# A nanobody interface on an epoxide hydrolase domain

The target is a limonene-1,2-epoxide hydrolase domain-containing protein from Actinomycetota, and the sequence shown may be one domain of it.

Target sequence: MTPLDTVNAFIAAIERNDLDAALTLVSPDCEYDNVPMMKVHGPEAMRGILGPMFARCHEISWPVHRQAAAGNVVFNERTDKFRMDHGWVELPVNGVWEVVDGKITLWRDYFDLQSYLKQFPADNPR

The binder is a 113-residue nanobody, starting from this sequence: QVQLQESGGGLVQAGGSLRLSCAASGNIYGLFYMGWYRQAPGKEREFVAAIFQYGYTTYADSVKGRFTISRDNAKNTVYLQMNSLKPEDTAVYYCASGFPVYWGQGTQVTVSS

Structure prediction before any mutation:
Amino acid sequence: MTPLDTVNAFIAAIERNDLDAALTLVSPDCEYDNVPMMKVHGPEAMRGILGPMFARCHEISWPVHRQAAAGNVVFNERTDKFRMDHGWVELPVNGVWEVVDGKITLWRDYFDLQSYLKQFPADNPR
Amino acid sequence: QVQLQESGGGLVQAGGSLRLSCAASGNIYGLFYMGWYRQAPGKEREFVAAIFQYGYTTYADSVKGRFTISRDNAKNTVYLQMNSLKPEDTAVYYCASGFPVYWGQGTQVTVSS
């Protein structure tokens, strides 16, 4: 699999709400960096961050609008959408990824923090 | 799993001050983010302030310069110091954590003119 194929397979697993499958594509020392919020390392920490949130999602859609790869580095522009009890949360994201030996070693997301935080919770989510 | 308990709400005169507290317990991964939201009667819940595990803070425009969020990591407790209070600040204030996915029960703040 190319680095691009690996990243897109990870996103596809997330969209199925299959965090176990997604984390099989992650290296033991993977850096997960939500730049405006936090940085953690490894699939156990990533599960602790992502698991509780995804457990509350009824639907996940992360359409990739643009993507490119340069060697082991992948870039994508996407919209991360989550359907939760209070409605849809939609977040434009630029991602930088690194893939070594078929495993993601870096997942770094840049996004506007205030735009994200203002969507939780909406009283009139529909 | 994270449990959040707010305290410090009450009645205060316009121009006064109040300090809210939120004690957190449970899963450490949920504590990288702690924040406050508020909901006035008949309005949507809105973001107020957030603090992150490395001390970065951010505020809604409507409260900048009047409210200060701070954190005591030893107690896993977040504080919201609210100064120069206005009747428009009247709301139930909710503590939040995670992305956020964990919420407290809320504490009432009432600012009389």
């Amino acid at each position: 699999m190319t680095p691009l194929d690996t990243v897109n397979a990870f996103i596809a697993a997330i969209e199925r709400n299959d965090l176990d499958a997604a984390l099989t594509l992650v290296s033991p020392d993977c850096e997960y960096d939500n730049v405006p919020m936090m940085k953690v390392h490894g699939p156990e920490a990533m599960r602790g961050i992502l698991g509780p949130m995804f457990a509350r999602c009824h639907e996940i859609s992360w359409p990739v609008h643009r993507q490119a790869a340069a060697g082991n580095v992948v870039f994508n522009e996407r919209t991360d959408k989550f359907r939760m009890d209070h409605g849809w949360v939609e977040l434009p994201v630029n991602g930088v990824w690194e893939v070594v030996d078929g495993k993601i070693t870096l997942w770094r997301d840049y996004f506007d923090l205030q735009s994200y935080l203002k969507q939780f919770p909406a009283d009139n989510p529909r | 799993q994270v449990q959040l308990q707010e305290s410090g709400g009450g009645l205060v005169q316009a121009g006064g001050s109040l300090r809210l507290s939120c004690a957190a317990s449970g899963n450490i991964y949920g504590l990288f983010y702690m924040g406050w939201y508020r909901q006035a009667p008949g309005k949507e819940r809105e973001f107020v302030a957030a603090i992150f595990q490395y001390g970065y803070t951010t505020y809604a425009d409507s409260v900048k310069g009047r409210f200060t969020i701070s954190r005591d990591n030893a107690k896993n407790t977040v504080y919201l110091q609210m100064n120069s209070l206005k009747p428009e600040d009247t709301a139930v204030y909710y503590c939040a954590s995670g992305f956020p996915v964990y919420w407290g029960q809320g504490t009432q703040v009432t600012v009389s003119s």

The target's site is largely nonpolar. It takes in strands and a loop around Pro36, Met37 and Met38, a helical stretch from Glu44 to Arg56, and another from Leu113 to Leu117, followed by a loop carrying Phe120 and Pro121.

Every structure and binding outcome here comes from computation rather than experiment. Numbering runs sequentially along each chain and follows no antibody scheme. Substitutions are always in the binder, and each design is compared with its parent, the best design so far.

## The three CDR loops

Does Phe99Tyr, in CDR3, hurt or help binding?

Prediction: It hurts. The parent's Phe99 lies among target Met37, Ile49, Met53 and Tyr116. A hydroxyl may be costly to bury there, but the variant has no reliable modelled pose to confirm this.

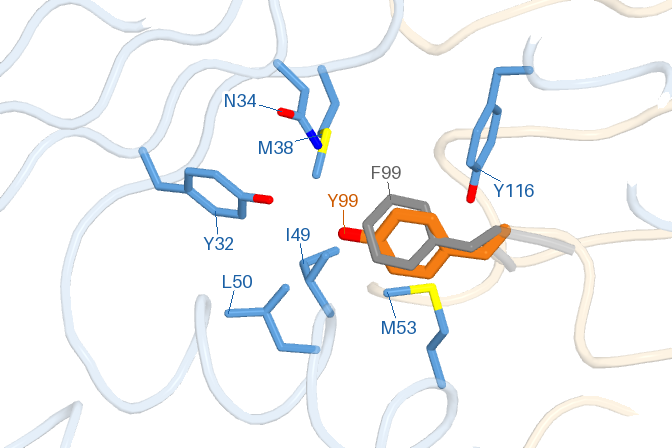
Phe99Tyr near target Ile49, Met53 and Tyr116, with the old side chain gray, the new one orange and target residues blue, as in all close-ups. Here and below, any dashes link polar atoms that lie close in one sampled model; the discussion ignores those that don't recur across predictions.

Suppose Tyr56Arg is introduced in CDR2. What happens to binding?

Prediction: It likely improves. Tyr56 rests on target Leu113, whereas arginine lies against target Pro36 and hydrogen-bonds to its backbone. A long, flexible donor seems well suited to this loop's exposed carbonyls. The substitution is carried forward.

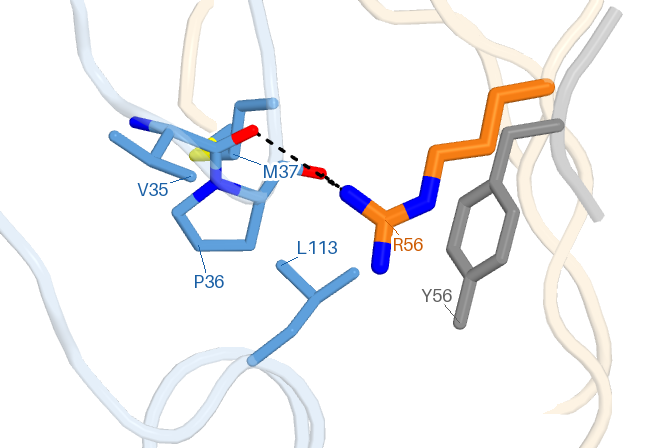
Tyr56Arg with target Pro36 and Leu113.

Is the CDR1 variant Tyr33Phe a stronger or weaker binder than its parent?

Prediction: Stronger. Either ring meets target Leu117, and binder Trp103 loses its contact with target Phe120, so the contacts do not explain the gain. Removing a hydroxyl beside a nonpolar surface may help. Phe33 is kept.

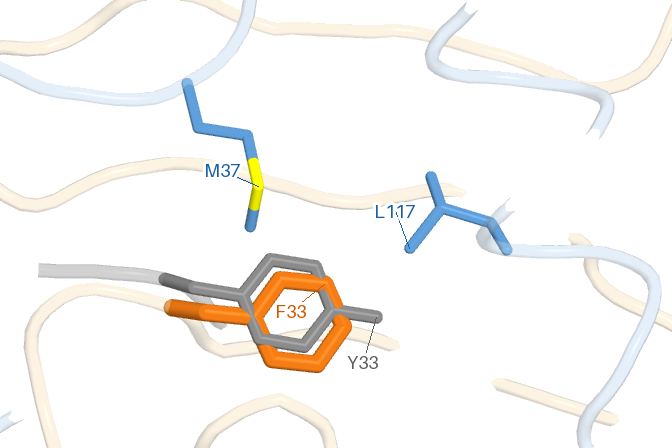
Tyr33Phe with target Met37 and Leu117.

Does Tyr29Arg help or hurt binding?

Prediction: It hurts. Tyr29 covers target Ala45, Gly48 and Ile49, while arginine finds no lasting partner. This flat stretch of helix probably suits a ring better than a mobile, charged chain. Tyr29 stays.

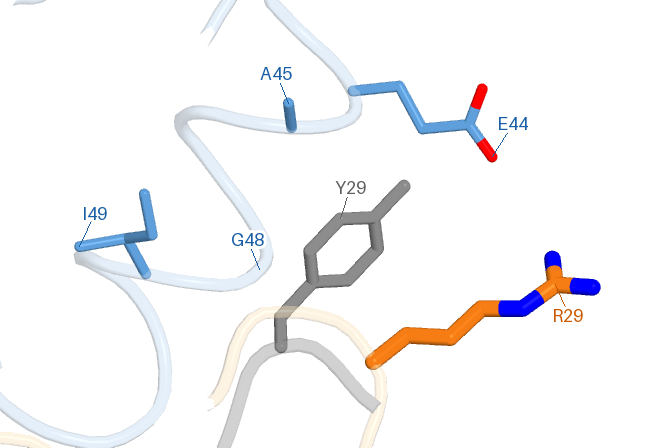
Tyr29Arg beside target Ala45, Gly48 and Ile49.

What would Phe99Trp do to binding?

Prediction: It would likely improve it. Tryptophan keeps the contacts with target Met37, Ile49, Leu50 and Met53 and the main-chain hydrogen bond to Tyr116. It gives up packing on Tyr116, but reaches Met38 and hydrogen-bonds to the Ile49 backbone. The indole apparently fills the pocket while finding a partner for its polar group, which tyrosine may be unable to do. Trp99 joins the parent.

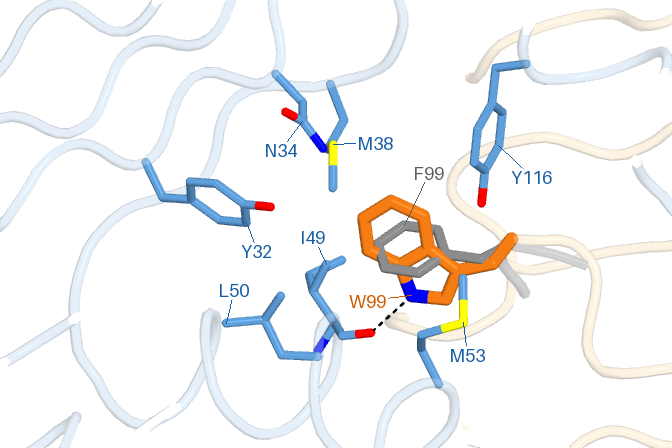
Phe99Trp among target Met38, Ile49, Leu50, Met53 and Tyr116.

## CDR2 and the surface from Met37 to Phe120

Which better describes Phe52Lys, a stronger binder or a weaker one?

Prediction: A much weaker one. Phe52 bridges target Met37 and Leu113. Lysine keeps Met37 and bonds to the target's Val35 backbone, but the binder shifts: its Phe32 leaves target Met37 and Ile49, and its Phe33 leaves Leu117. The new contacts apparently cannot repay the disturbed nonpolar packing.

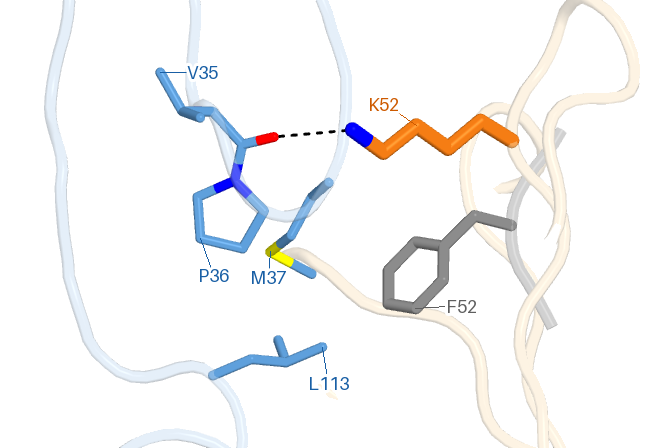
Phe52Lys with target Val35, Met37 and Leu113.

Together, do Phe33Ile, Arg56Ala and Tyr59Asn hurt or help?

Prediction: They hurt badly. Ile33 only grazes target Met37 and Leu117, Ala56 loses the hold on Pro36, and Asn59 lacks the main-chain hydrogen bond that Tyr59 makes to Gln114. No single loss can be assigned the blame.

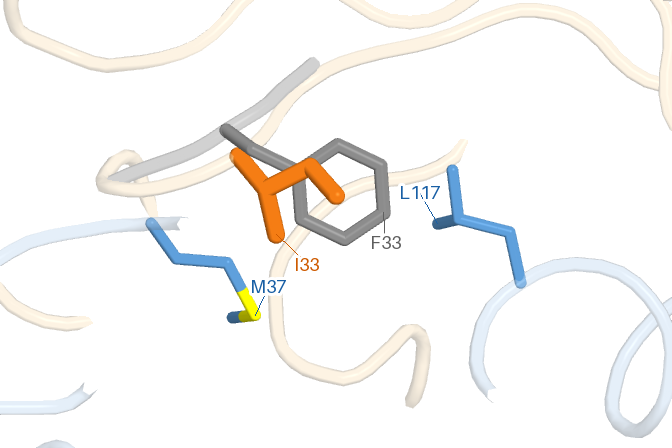
Phe33Ile with target Met37 and Leu117.

Suppose Thr58Asp is introduced. How does binding respond?

Prediction: It probably weakens sharply. Thr58 touches target Leu113 and hydrogen-bonds to Gln114, and aspartate does neither. The binder moves, breaking the bond from its framework Tyr37 to the target's Leu117 backbone. A carboxylate seems a poor substitute for threonine's mix of methyl and hydroxyl.

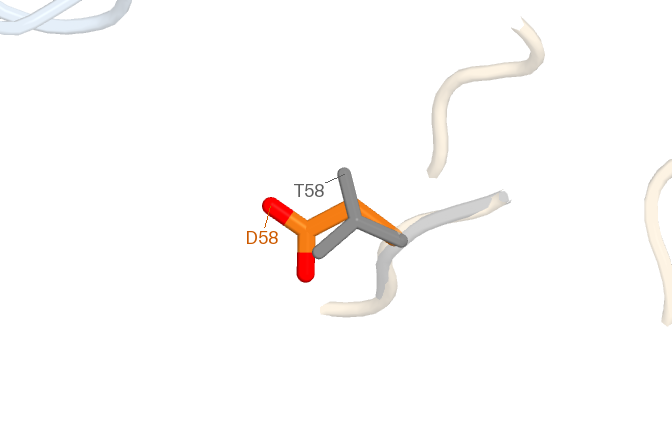
Thr58Asp, with the old binder laid onto the new pose and no target residue near enough to draw.

Do Arg56Met, Thr58Tyr and Pro100Met make a stronger or weaker binder?

Prediction: A far weaker one. Tyr58 and Met100 still meet target Leu113 and Phe120, respectively, but Met56 merely brushes Pro36. The hydrogen bonds from binder positions 56, 58 and 59 all vanish, which may account for the decline.

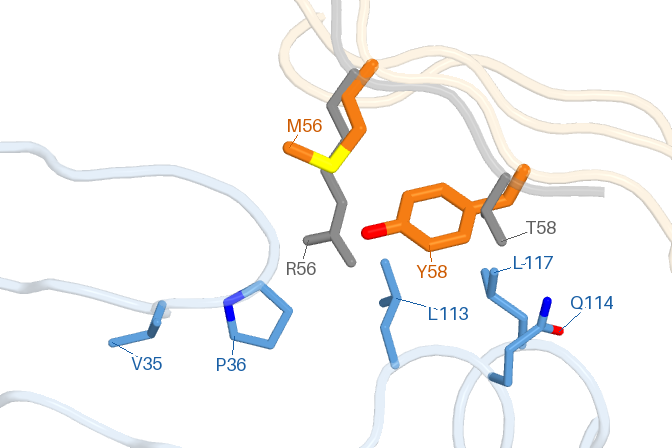
Thr58Tyr and Arg56Met with target Pro36, Leu113 and Gln114.

Does combining Phe33Ile, Arg56Ile and Pro100Ile help or hurt?

Prediction: It hurts greatly. In the parent, these positions meet target Leu117, Pro36 and Phe120, respectively. Isoleucine is nonpolar, but offers neither arginine's donors nor proline's backbone constraint. With no dependable pose, the cause remains uncertain.

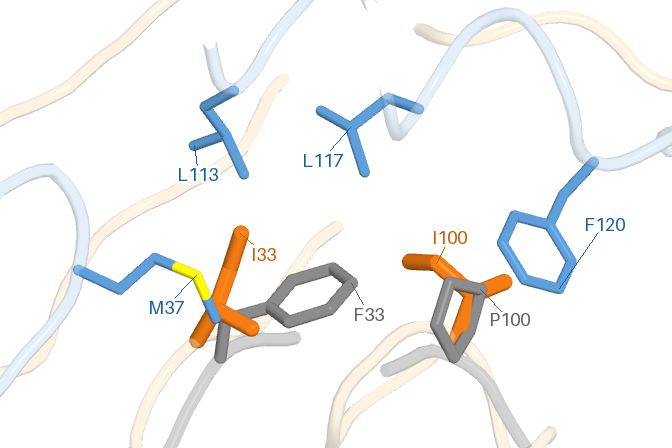
Pro100Ile and Phe33Ile with target Met37, Leu117 and Phe120.

## The rings around Met37 and Leu113

What would happen to binding with Phe32Thr?

Prediction: It would probably weaken considerably. Binder Phe32 spans target Met37, Met38 and Ile49, and threonine reaches only Met38 and Ile49. The smaller, more polar side chain likely leaves this greasy patch underfilled.

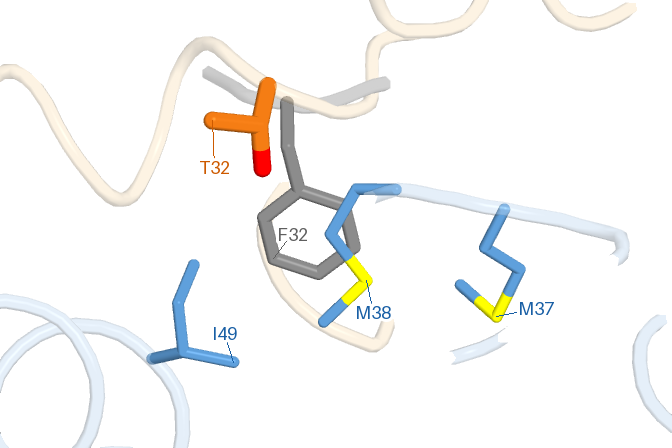
Phe32Thr with target Met37, Met38 and Ile49.

Is a variant with Tyr29His, Phe33Trp and Phe52Arg stronger or weaker than the parent?

Prediction: Much weaker. The replaced rings cover the target's Ala45 and Gly48, Leu117, and Met37 and Leu113, respectively. A charge at binder position 52 recalls the lysine design, but the pose is too uncertain to read and no substitution is isolated.

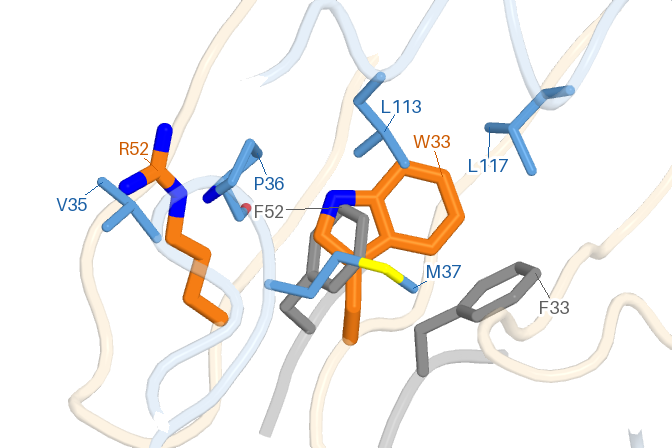
Phe52Arg and Phe33Trp near target Met37, Leu113 and Leu117.

On its own, does Thr58Tyr hurt or help?

Prediction: It hurts. The ring retains target Leu113 but loses the hydrogen bond to Gln114, and binder Arg56 stops packing on target Pro36. A new bond from binder Arg45 to the target's Asp123 backbone does not appear to compensate. As with aspartate, losing the link to Gln114 is a plausible cause.

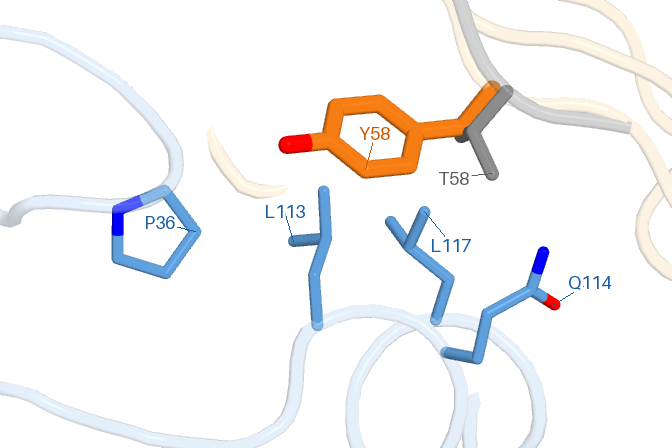
Thr58Tyr with target Pro36, Leu113 and Gln114.

Suppose the binder carries Phe52Tyr. What happens to binding?

Prediction: It probably weakens a great deal. Tyrosine still meets target Met37 and Leu113, although binder Arg56 loses its packing on target Pro36. That hardly explains so large a drop, but together with lysine it suggests that position 52 tolerates polar groups poorly.

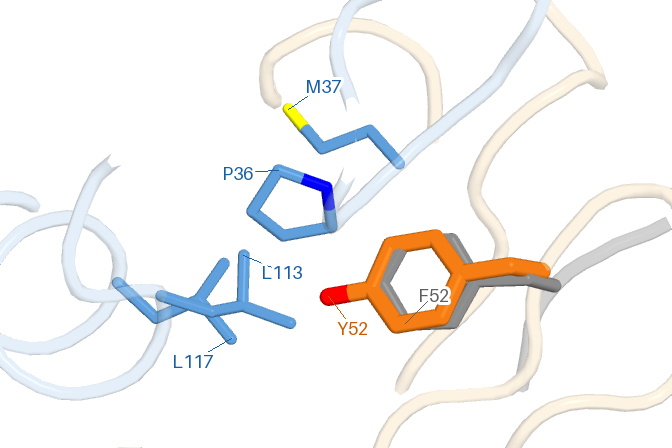
Phe52Tyr with target Pro36, Met37 and Leu113.

Which describes Tyr29Phe, Phe52Tyr and Val101Ile together, stronger or weaker?

Prediction: Far weaker. No trustworthy pose emerges to compare with the parent, where Val101 meets target Pro52, Met53 and Arg56. Phe52Tyr is already strongly unfavorable alone, so this says little about the other two substitutions.

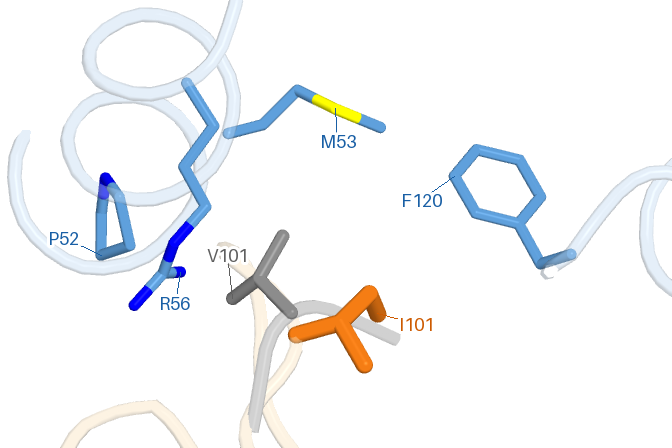
Val101Ile near target Pro52, Met53 and Arg56, with the variant laid onto the parent's pose.

## CDR1 and CDR2 beside Met37

Does Phe33Leu help or hurt binding?

Prediction: Neither. Phe33 sits against target Leu117, while leucine makes only glancing contact with it and Met37. Nonpolar character may matter more here than close ring packing. The parent keeps Phe33.

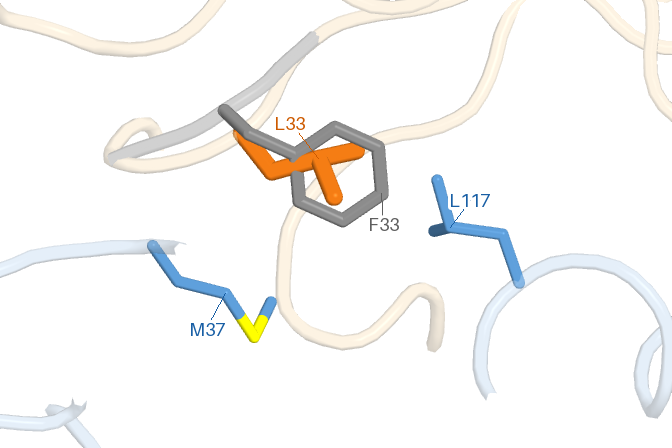
Phe33Leu with target Met37 and Leu117.

What would Gly30Ser, Phe52Leu and Tyr54Gly do together?

Prediction: They would likely improve binding. Ser30 lightly touches target Gly48 and Pro52, where glycine has no steady contact. Leu52 keeps target Met37 and releases Leu113, and position 54 makes no lasting contact before or after. Leucine keeps position 52 nonpolar, but the contacts do not explain the gain or single out its source. All three are carried forward.

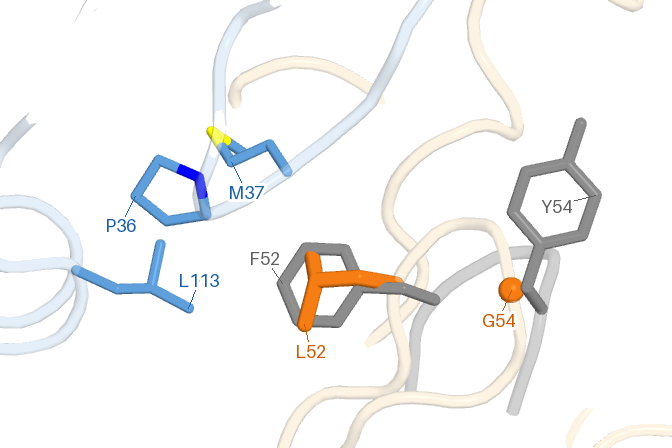
Phe52Leu and Tyr54Gly with target Pro36, Met37 and Leu113.

Do Ser30Val, Phe33Trp and Arg56Phe give a stronger or weaker binder?

Prediction: A much weaker one. Trp33 preserves the contacts with target Met37 and Leu117, but Val30 and Phe56 find no stable partners. Gone are binder Arg56's packing on target Pro36 and its backbone hydrogen bond, which in this parent goes to Val35. The pose shifts, and binder Gln53 leaves target Met38 and Lys39. Losing arginine may contribute, though its effect is not isolated.

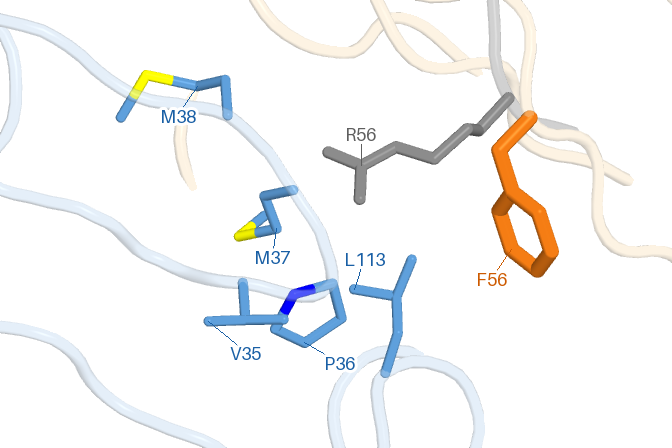
Arg56Phe with target Val35, Pro36 and Met37.

## The whole interface

The best design carries Gly30Ser, Tyr33Phe, Phe52Leu, Tyr54Gly, Tyr56Arg and Phe99Trp. It is predicted to bind far better than the start, with a confidently modelled interface.

Its sequence is: QVQLQESGGGLVQAGGSLRLSCAASGNIYSLFFMGWYRQAPGKEREFVAAILQGGRTTYADSVKGRFTISRDNAKNTVYLQMNSLKPEDTAVYYCASGWPVYWGQGTQVTVSS

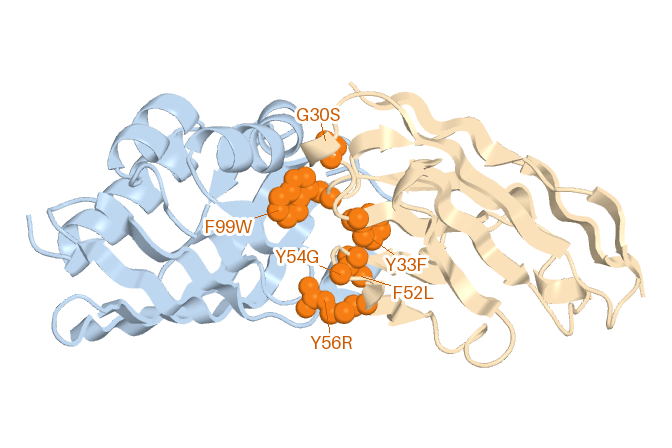
The final complex, with the target pale blue, the binder pale orange and side chains that differ from the start as orange spheres.

The predictions favor a nonpolar core around target Met37, Met38, Ile49 and Met53, filled by tryptophan at binder position 99 and phenylalanine at 32. Beside it, they favor hydroxyl-free, nonpolar side chains at binder positions 33 and 52, where phenylalanine and leucine both appear acceptable, and tyrosine at 29 over the target helix.

At the rim, they favor well-placed hydrogen bonds: binder Arg56 to the target's Val35–Pro36 backbone, and binder Thr58 to target Gln114. Binder framework residues Tyr37, Arg45, Phe47 and Trp103 cover the target from Gln114 to Pro121, though none is varied here.

The predictions disfavor arginine at binder position 29, threonine at 32, lysine or tyrosine at 52, aspartate or tyrosine at 58, and tyrosine at 99. Polar groups seem to pay on this target only where a partner is within reach and the nonpolar packing stays intact.